Side-chain preferences of a minibinder against a phasin domain protein

The surface this binder covers is a helical, largely hydrophobic stretch of a phasin domain-containing protein from Pseudomonadota. Leucines, valines and aromatic rings make up much of it, with polar and charged residues scattered among them. The 69-residue binder lays two helices against it.

Target sequence: MSAQFENSFTSQFASAAARANQLALETLERNVNATSSFFGEFAQARDLGAYQTLWPKGLQVARDNLERLASVNQEVVGLGLKMSSELGQFAKQQFENGSDQAGASGKPRRK

Starting binder: PSRRERLQIRLAALYARFLRDLRRRDRAYERAGGDALEPEVVRRAHRVFRTFGEANDVSKQLIAIARAQ

The predicted pose of the binder on its target:
């Protein structure tokens, strides 16, 4: 792997990781604020009628929280650089199980 | 794994559980003909909210770790 490719890949990876971390923190803050506000309302509810009103509100908060997480899906799955390397190692094992006979490295055809 | 990484894994597991609980509540809602106050629907809705609250507590801990830095 050439040094030029390594530098470009390392720079792109570092930038993506920093952006993912920032989005993850912003998402957690928004989710916690919305959820805490909802549970503050829930704690004031005293009857079944209030429960019937609160279910749509709670569902809306949960849907918004999930939608935010869906846009930052790497935050939930990635678990940081350490866990990402473990997942990559697992994927490498799966690739080597399937590719040992083929010898195909994808498409490194030069001509 | 670090404490931050363990909490991130736990949060992912709680959201996966939340989605299953929500799907099960929605199925019970359909079986009850859209009666949100049918006992099974209410019981499953409470389970959804419990999991939601647990995920919120884990999120608070993750925010606290990030803010201490």
């Amino acid at each position: 792997m050439s040094a030029q490719f390594e530098n470009s890949f390392t720079s792109q990876f570092a930038s993506a990781a920093a952006r993912a971390n920032q989005l993850a923190l912003e998402t957690l803050e928004r989710n916690v604020n919305a959820t805490s506000s909802f549970f503050g309302e829930f704690a004031q509810a005293r009857d079944l009628g209030a429960y019937q009103t609160l279910w749509p509100k709670g569902l809306q908060v949960a849907r918004d929280n999930l939608e935010r997480l869906a846009s930052v899906n790497q935050e939930v799955v990635g678990l940081g650089l350490k866990m990402s390397s473990e997942l990559g190692q697992f994927a490498k094992q799966q690739f080597e199980n399937g590719s040992d006979q083929a010898g195909a490295s994808g498409k490194p055809r030069r001509k | 794994p670090s404490r931050r990484e363990r909490l991130q894994i736990r949060l992912a597991a709680l959201y996966a559980r939340f989605l299953r609980d929500l799907r099960r509540r929605d199925r019970a809602y359909e079986r009850a003909g859209g009666d949100a106050l049918e006992p099974e629907v209410v019981r499953r809705a409470h389970r959804v909210f419990r999991t939601f609250g647990e995920a919120n507590d884990v999120s608070k801990q993750l925010i606290a770790i990030a803010r201490a830095q």

All structures and binding changes here are computed, and none has been confirmed by measurement. Each variant is built on and compared with the reference, meaning the best design so far.

The first variant is A45→L, and its predicted effect on binding is detrimental. In the starting binder, A45 on helix 2 rests against target W55. With leucine there, the binder cannot be placed reliably, so there are no new contacts to explain the loss.

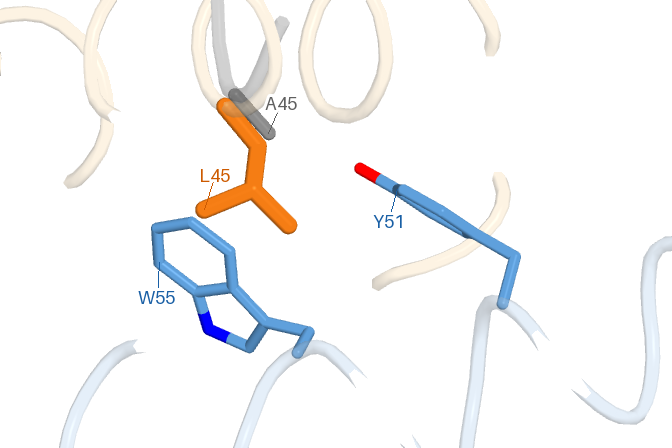
A45→L laid onto the earlier pose, with the old side chain in gray, the new one in orange, and target Y51 and W55 in blue. Each close-up shows one of several predicted models, with close polar atoms joined by dashes; the text follows the consensus of the predictions, so the two can differ.

Put simply, F18→L/A45→L is predicted to make the binder stick more tightly. On helix 1, F18 lay against target A62 and L66, whereas L18 only grazes A62. Binder L45 contacts target W55, binder V48 loses that contact, and binder N56 gains a hydrogen bond to target S36. Since A45→L alone was unfavorable, F18→L makes the difference here, perhaps because a smaller side chain lets the helices settle differently. This variant becomes the reference.

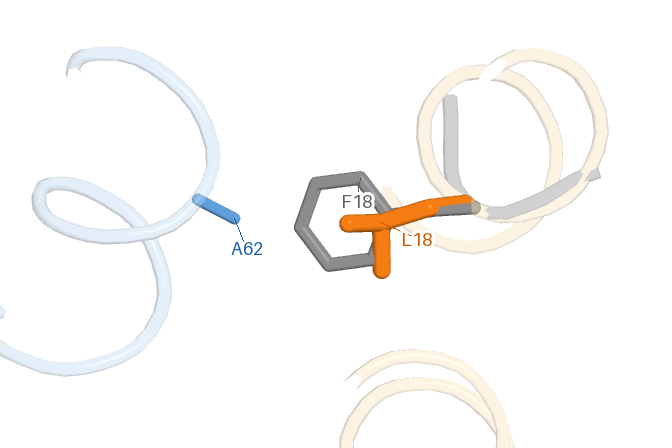
F18→L beside target A62, with the old binder laid onto the new pose.

Adding R25→H/A55→I should make binding weaker. Histidine keeps the arginine's contact from helix 1 to target L59, and binder position 55 on helix 2 has no lasting contact in either form. The contacts do not explain the drop, and neither mutation is kept.

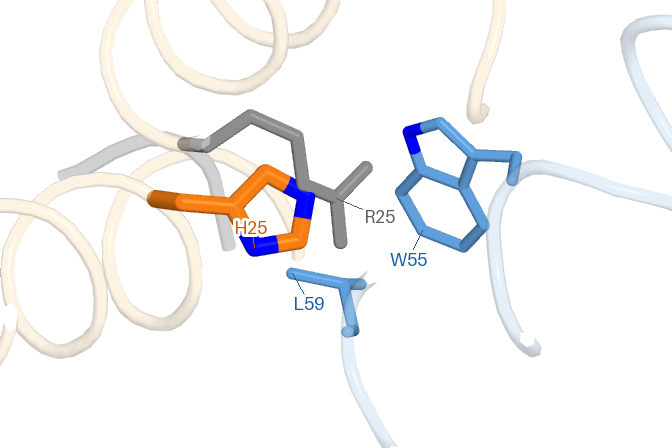
R25→H with target W55 and L59.

The computed effect of N56→I/A66→F is strongly detrimental. On helix 2, N56 touched target V32 and T35 while hydrogen bonding to S36, and A66 met target L25. The variant has no dependable binding geometry. Isoleucine cannot make that hydrogen bond and phenylalanine may be too bulky, but the two effects cannot be separated.

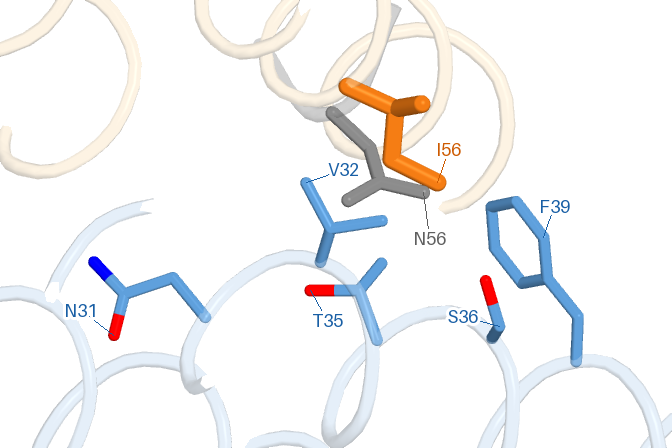
N56→I among target N31, V32, T35, S36 and F39.

With N56→H, the binder is expected to stick about as before. Histidine still reaches target V32, T35 and S36, though without the hydrogen bond. It also picks up target F39 as binder F52 lets go of it, so the gains and losses may cancel. The reference keeps N56.

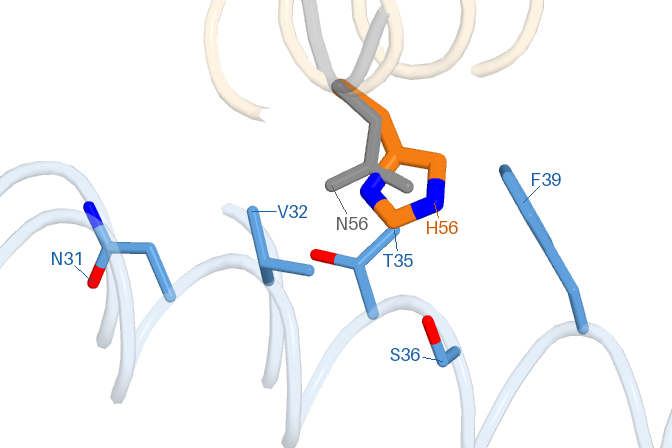
N56→H among target N31, V32, T35, S36 and F39.

Introducing L37→M/I63→M should weaken binding. In the binder's loop, position 37 trades a faint touch on target Q52 for contact with target L48. On helix 2, M63 covers the same target residues as isoleucine did: L25, L28, E29 and V32. However, the whole binder shifts. Its F52 gains target F38, but its F49 loses target W55 and G58, and its N56 loses the bond to target S36. That rearrangement may be the cost, and the pair is dropped.

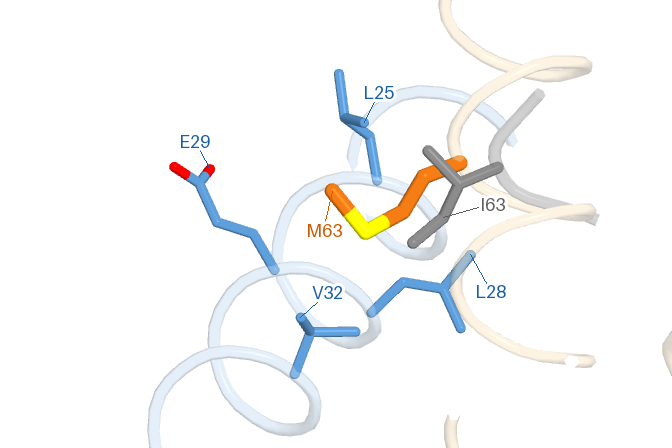
I63→M against target L25, L28, E29 and V32.

The predicted effect of L19→A/K60→V is strongly favorable. Both positions keep their partners, with A19 on helix 1 meeting target L66 and V60 on helix 2 meeting target V32. Binder F52 gains target F38, while the bond from binder N56 to target S36 disappears. Valine plausibly suits a hydrophobic neighbor better than charged lysine does, and alanine may ease crowding, but neither is tested alone. Both enter the reference.

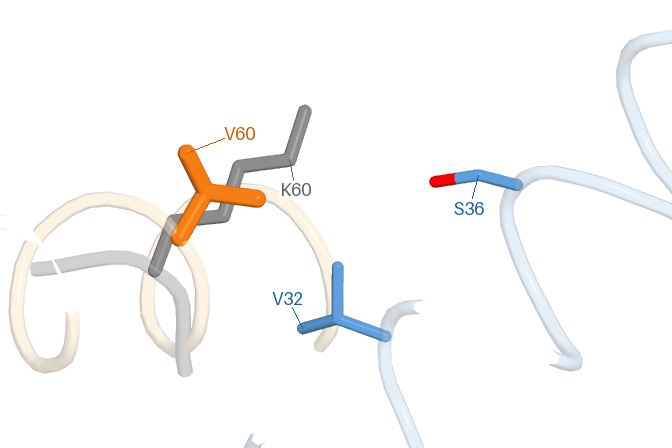
K60→V near target V32 and S36.

On this new background, N56→H is predicted to leave the binder sticking much as before. The asparagine now touches only target T35, whereas histidine reaches V32, T35, S36 and F39. The broader contact brings no clear benefit, so N56 stays.

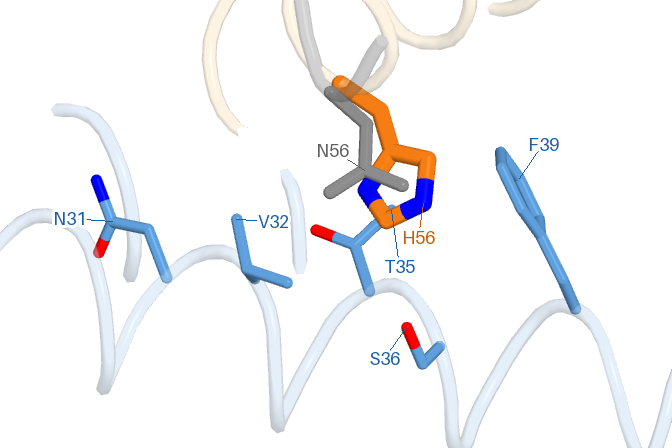
N56→H on the updated reference, with target N31, V32, T35, S36 and F39.

Adding R25→E/R67→M should make binding much weaker. Binder R25 lay against target L59, close to the like charge of target R63, and binder R67 on helix 2 formed a salt bridge with target E29. Glutamate looks attractive beside an arginine, yet the variant finds no reliable placement. Losing the salt bridge or disturbing the L59 contact could each contribute. Both arginines stay.

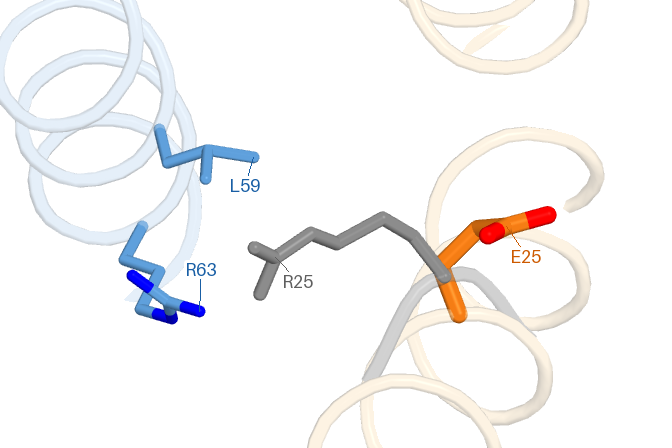
R25→E laid onto the earlier pose, near target L59 and R63.

The modelled effect of L18→Y/S59→F is severely detrimental. Binder L18 sat against target A62 and L66, and S59 on helix 2 just brushed target L28 and V32. No convincing complex emerges with the two rings in place. Crowding at either site is a reasonable guess, and it would fit the earlier preference for leucine over phenylalanine at 18.

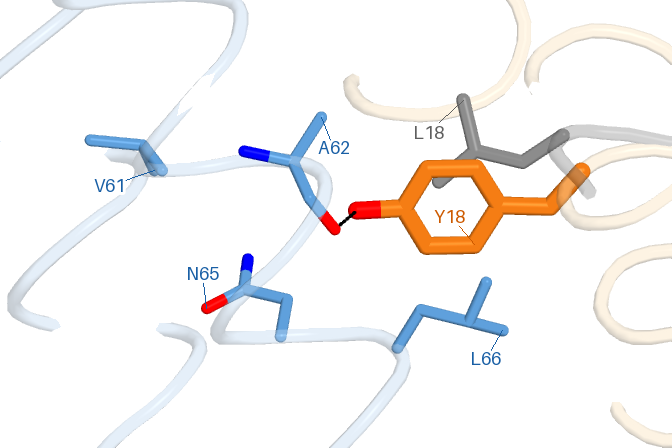
L18→Y beside target V61, A62, N65 and L66.

In short, F52→L is expected to make the binder stick more tightly. On helix 2, phenylalanine contacted target T35, F38, V61 and A62. Leucine contacts T35, F39 and A62, and binder N56 regains its hydrogen bond to target S36. As a lone mutation it gets the credit, probably because a smaller aliphatic group fits better between these target helices. It is carried into the reference.

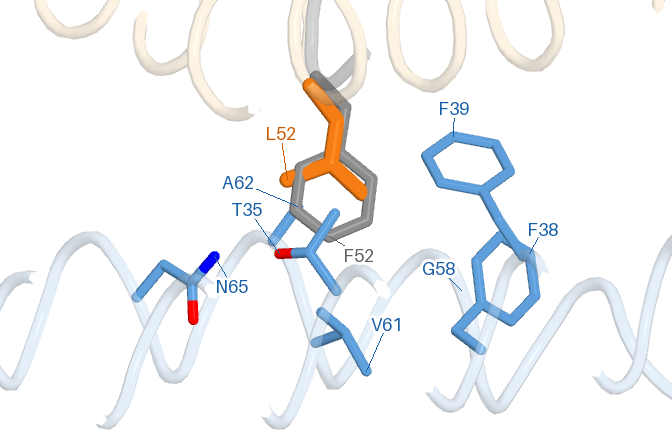
F52→L surrounded by target T35, F38, F39, G58, V61, A62 and N65.

Making Y15→E/L52→Y should weaken binding greatly. On helix 1, Y15 hydrogen bonded to target N31 and leaned on L66 and L69, while binder L52 sat among target T35, F39 and A62. The variant's position on the target is uncertain. A charge beside two leucines and a large polar ring at 52 are both plausible liabilities, and neither is retained.

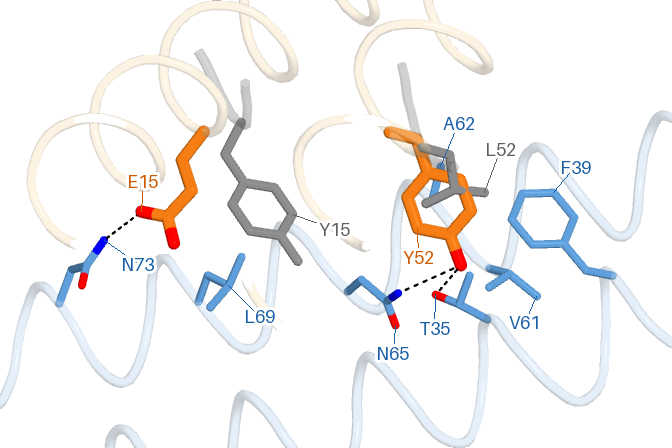
L52→Y and Y15→E with target T35, F39, V61, A62, N65, L69 and N73.

The predicted effect of A12→L/L45→Q is roughly neutral. Position 12 on helix 1 makes no stable contact either way. Binder Q45 keeps leucine's contacts with target W55 and L59 and adds hydrogen bonding to W55, including its backbone. Meanwhile, binder H46 gains contact with W55 but loses its bond to target Y51, and binder L37 leaves W55. This looks like an even trade, and the reference is unchanged.

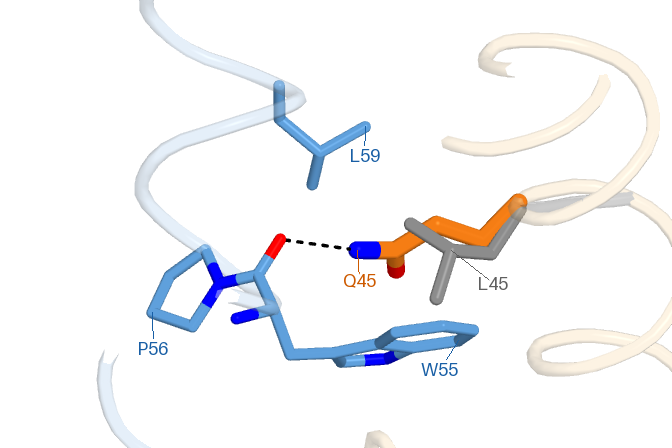
L45→Q next to target W55, P56 and L59.

With L18→I, the binder is computed to hold on about as well as before. Isoleucine touches target A62 and L66 more lightly than leucine, and binder Y15 switches its hydrogen bond from target N31 to N65. Either aliphatic shape seems acceptable, and L18 remains.

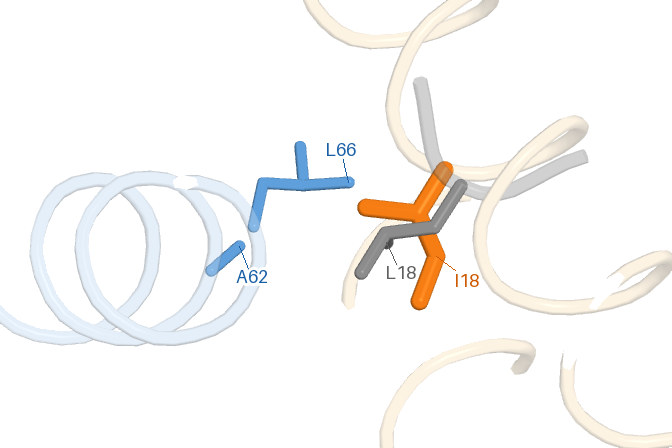
L18→I beside target A62 and L66.

Adding L62→Q should make binding far weaker. Binder L62 on helix 2 lay against target L28, and with glutamine no trustworthy bound arrangement is found. The likely reason is that a polar amide is a poor substitute in a leucine-to-leucine contact. L62 is kept.

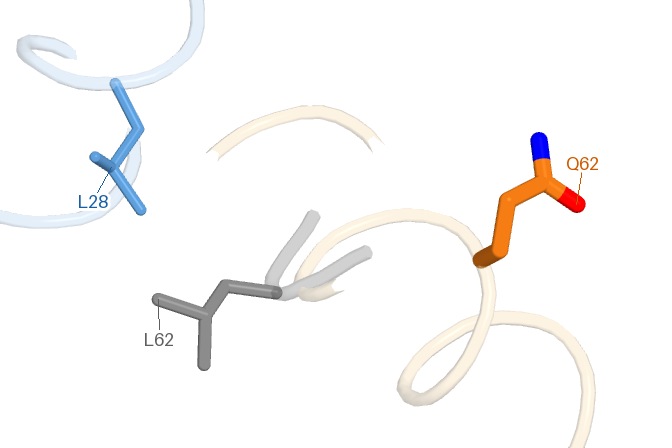
L62→Q laid onto the earlier pose, next to target L28.

The computed effect of L11→F is about neutral. On helix 1, leucine only skimmed target L28, whereas phenylalanine settles against L28 and L69. Binder Y15 again swaps target N31 for N65, and binder L22 and L52 both lose target A62, which may offset the added contact. The mutation is not adopted.

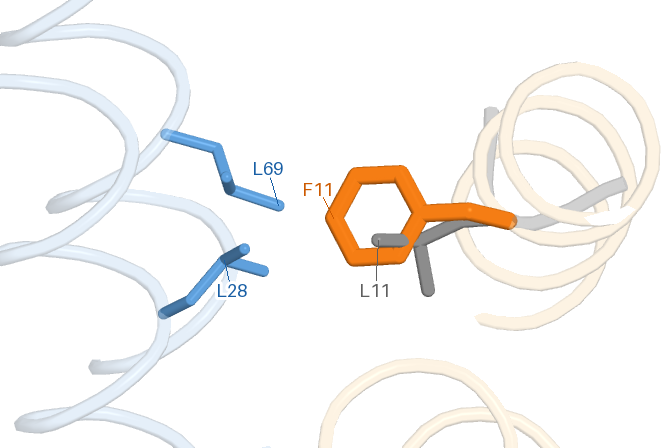
L11→F with target L28 and L69.

The best design overall is therefore F18→L/L19→A/A45→L/F52→L/K60→V. It has a confidently modelled interface and is predicted to bind far better than the start.

Final binder: PSRRERLQIRLAALYARLARDLRRRDRAYERAGGDALEPEVVRRLHRVFRTLGEANDVSVQLIAIARAQ

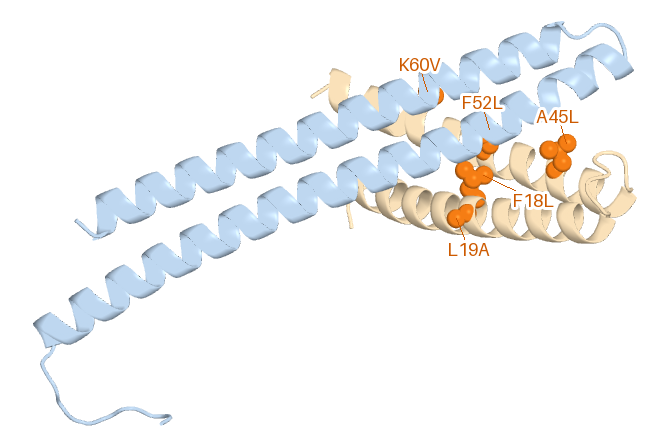
The final complex, with the target in pale blue, the binder in pale orange, and side chains that differ from the start as orange spheres.

Against this target, the predictions favor a hydrophobic face with modestly sized side chains at its center. That means binder leucine or isoleucine at 18 against target A62 and L66, and leucine at 52 against target T35, F39 and A62. Binder A19 and V60 are favored as a pair, and binder L62 against target L28 is the clearest case for staying hydrophobic. The best design also keeps Y15 by target L66 and L69, F49 in the target's aromatic cluster, and I63 by target L28 and V32. Its D26 and R67 form salt bridges with target R63 and E29, respectively.

There is more latitude at binder position 56, which accepts asparagine or histidine, and apparently at 11, 12 and 45, though extra contacts alone bring no predicted gain. The predictions argue against aromatic rings at 18 and 52 and against glutamine at 62. On the less direct evidence of paired mutations, they also disfavor a charge at 15, bulky rings at 59 or 66, and replacing the arginines at 25 and 67.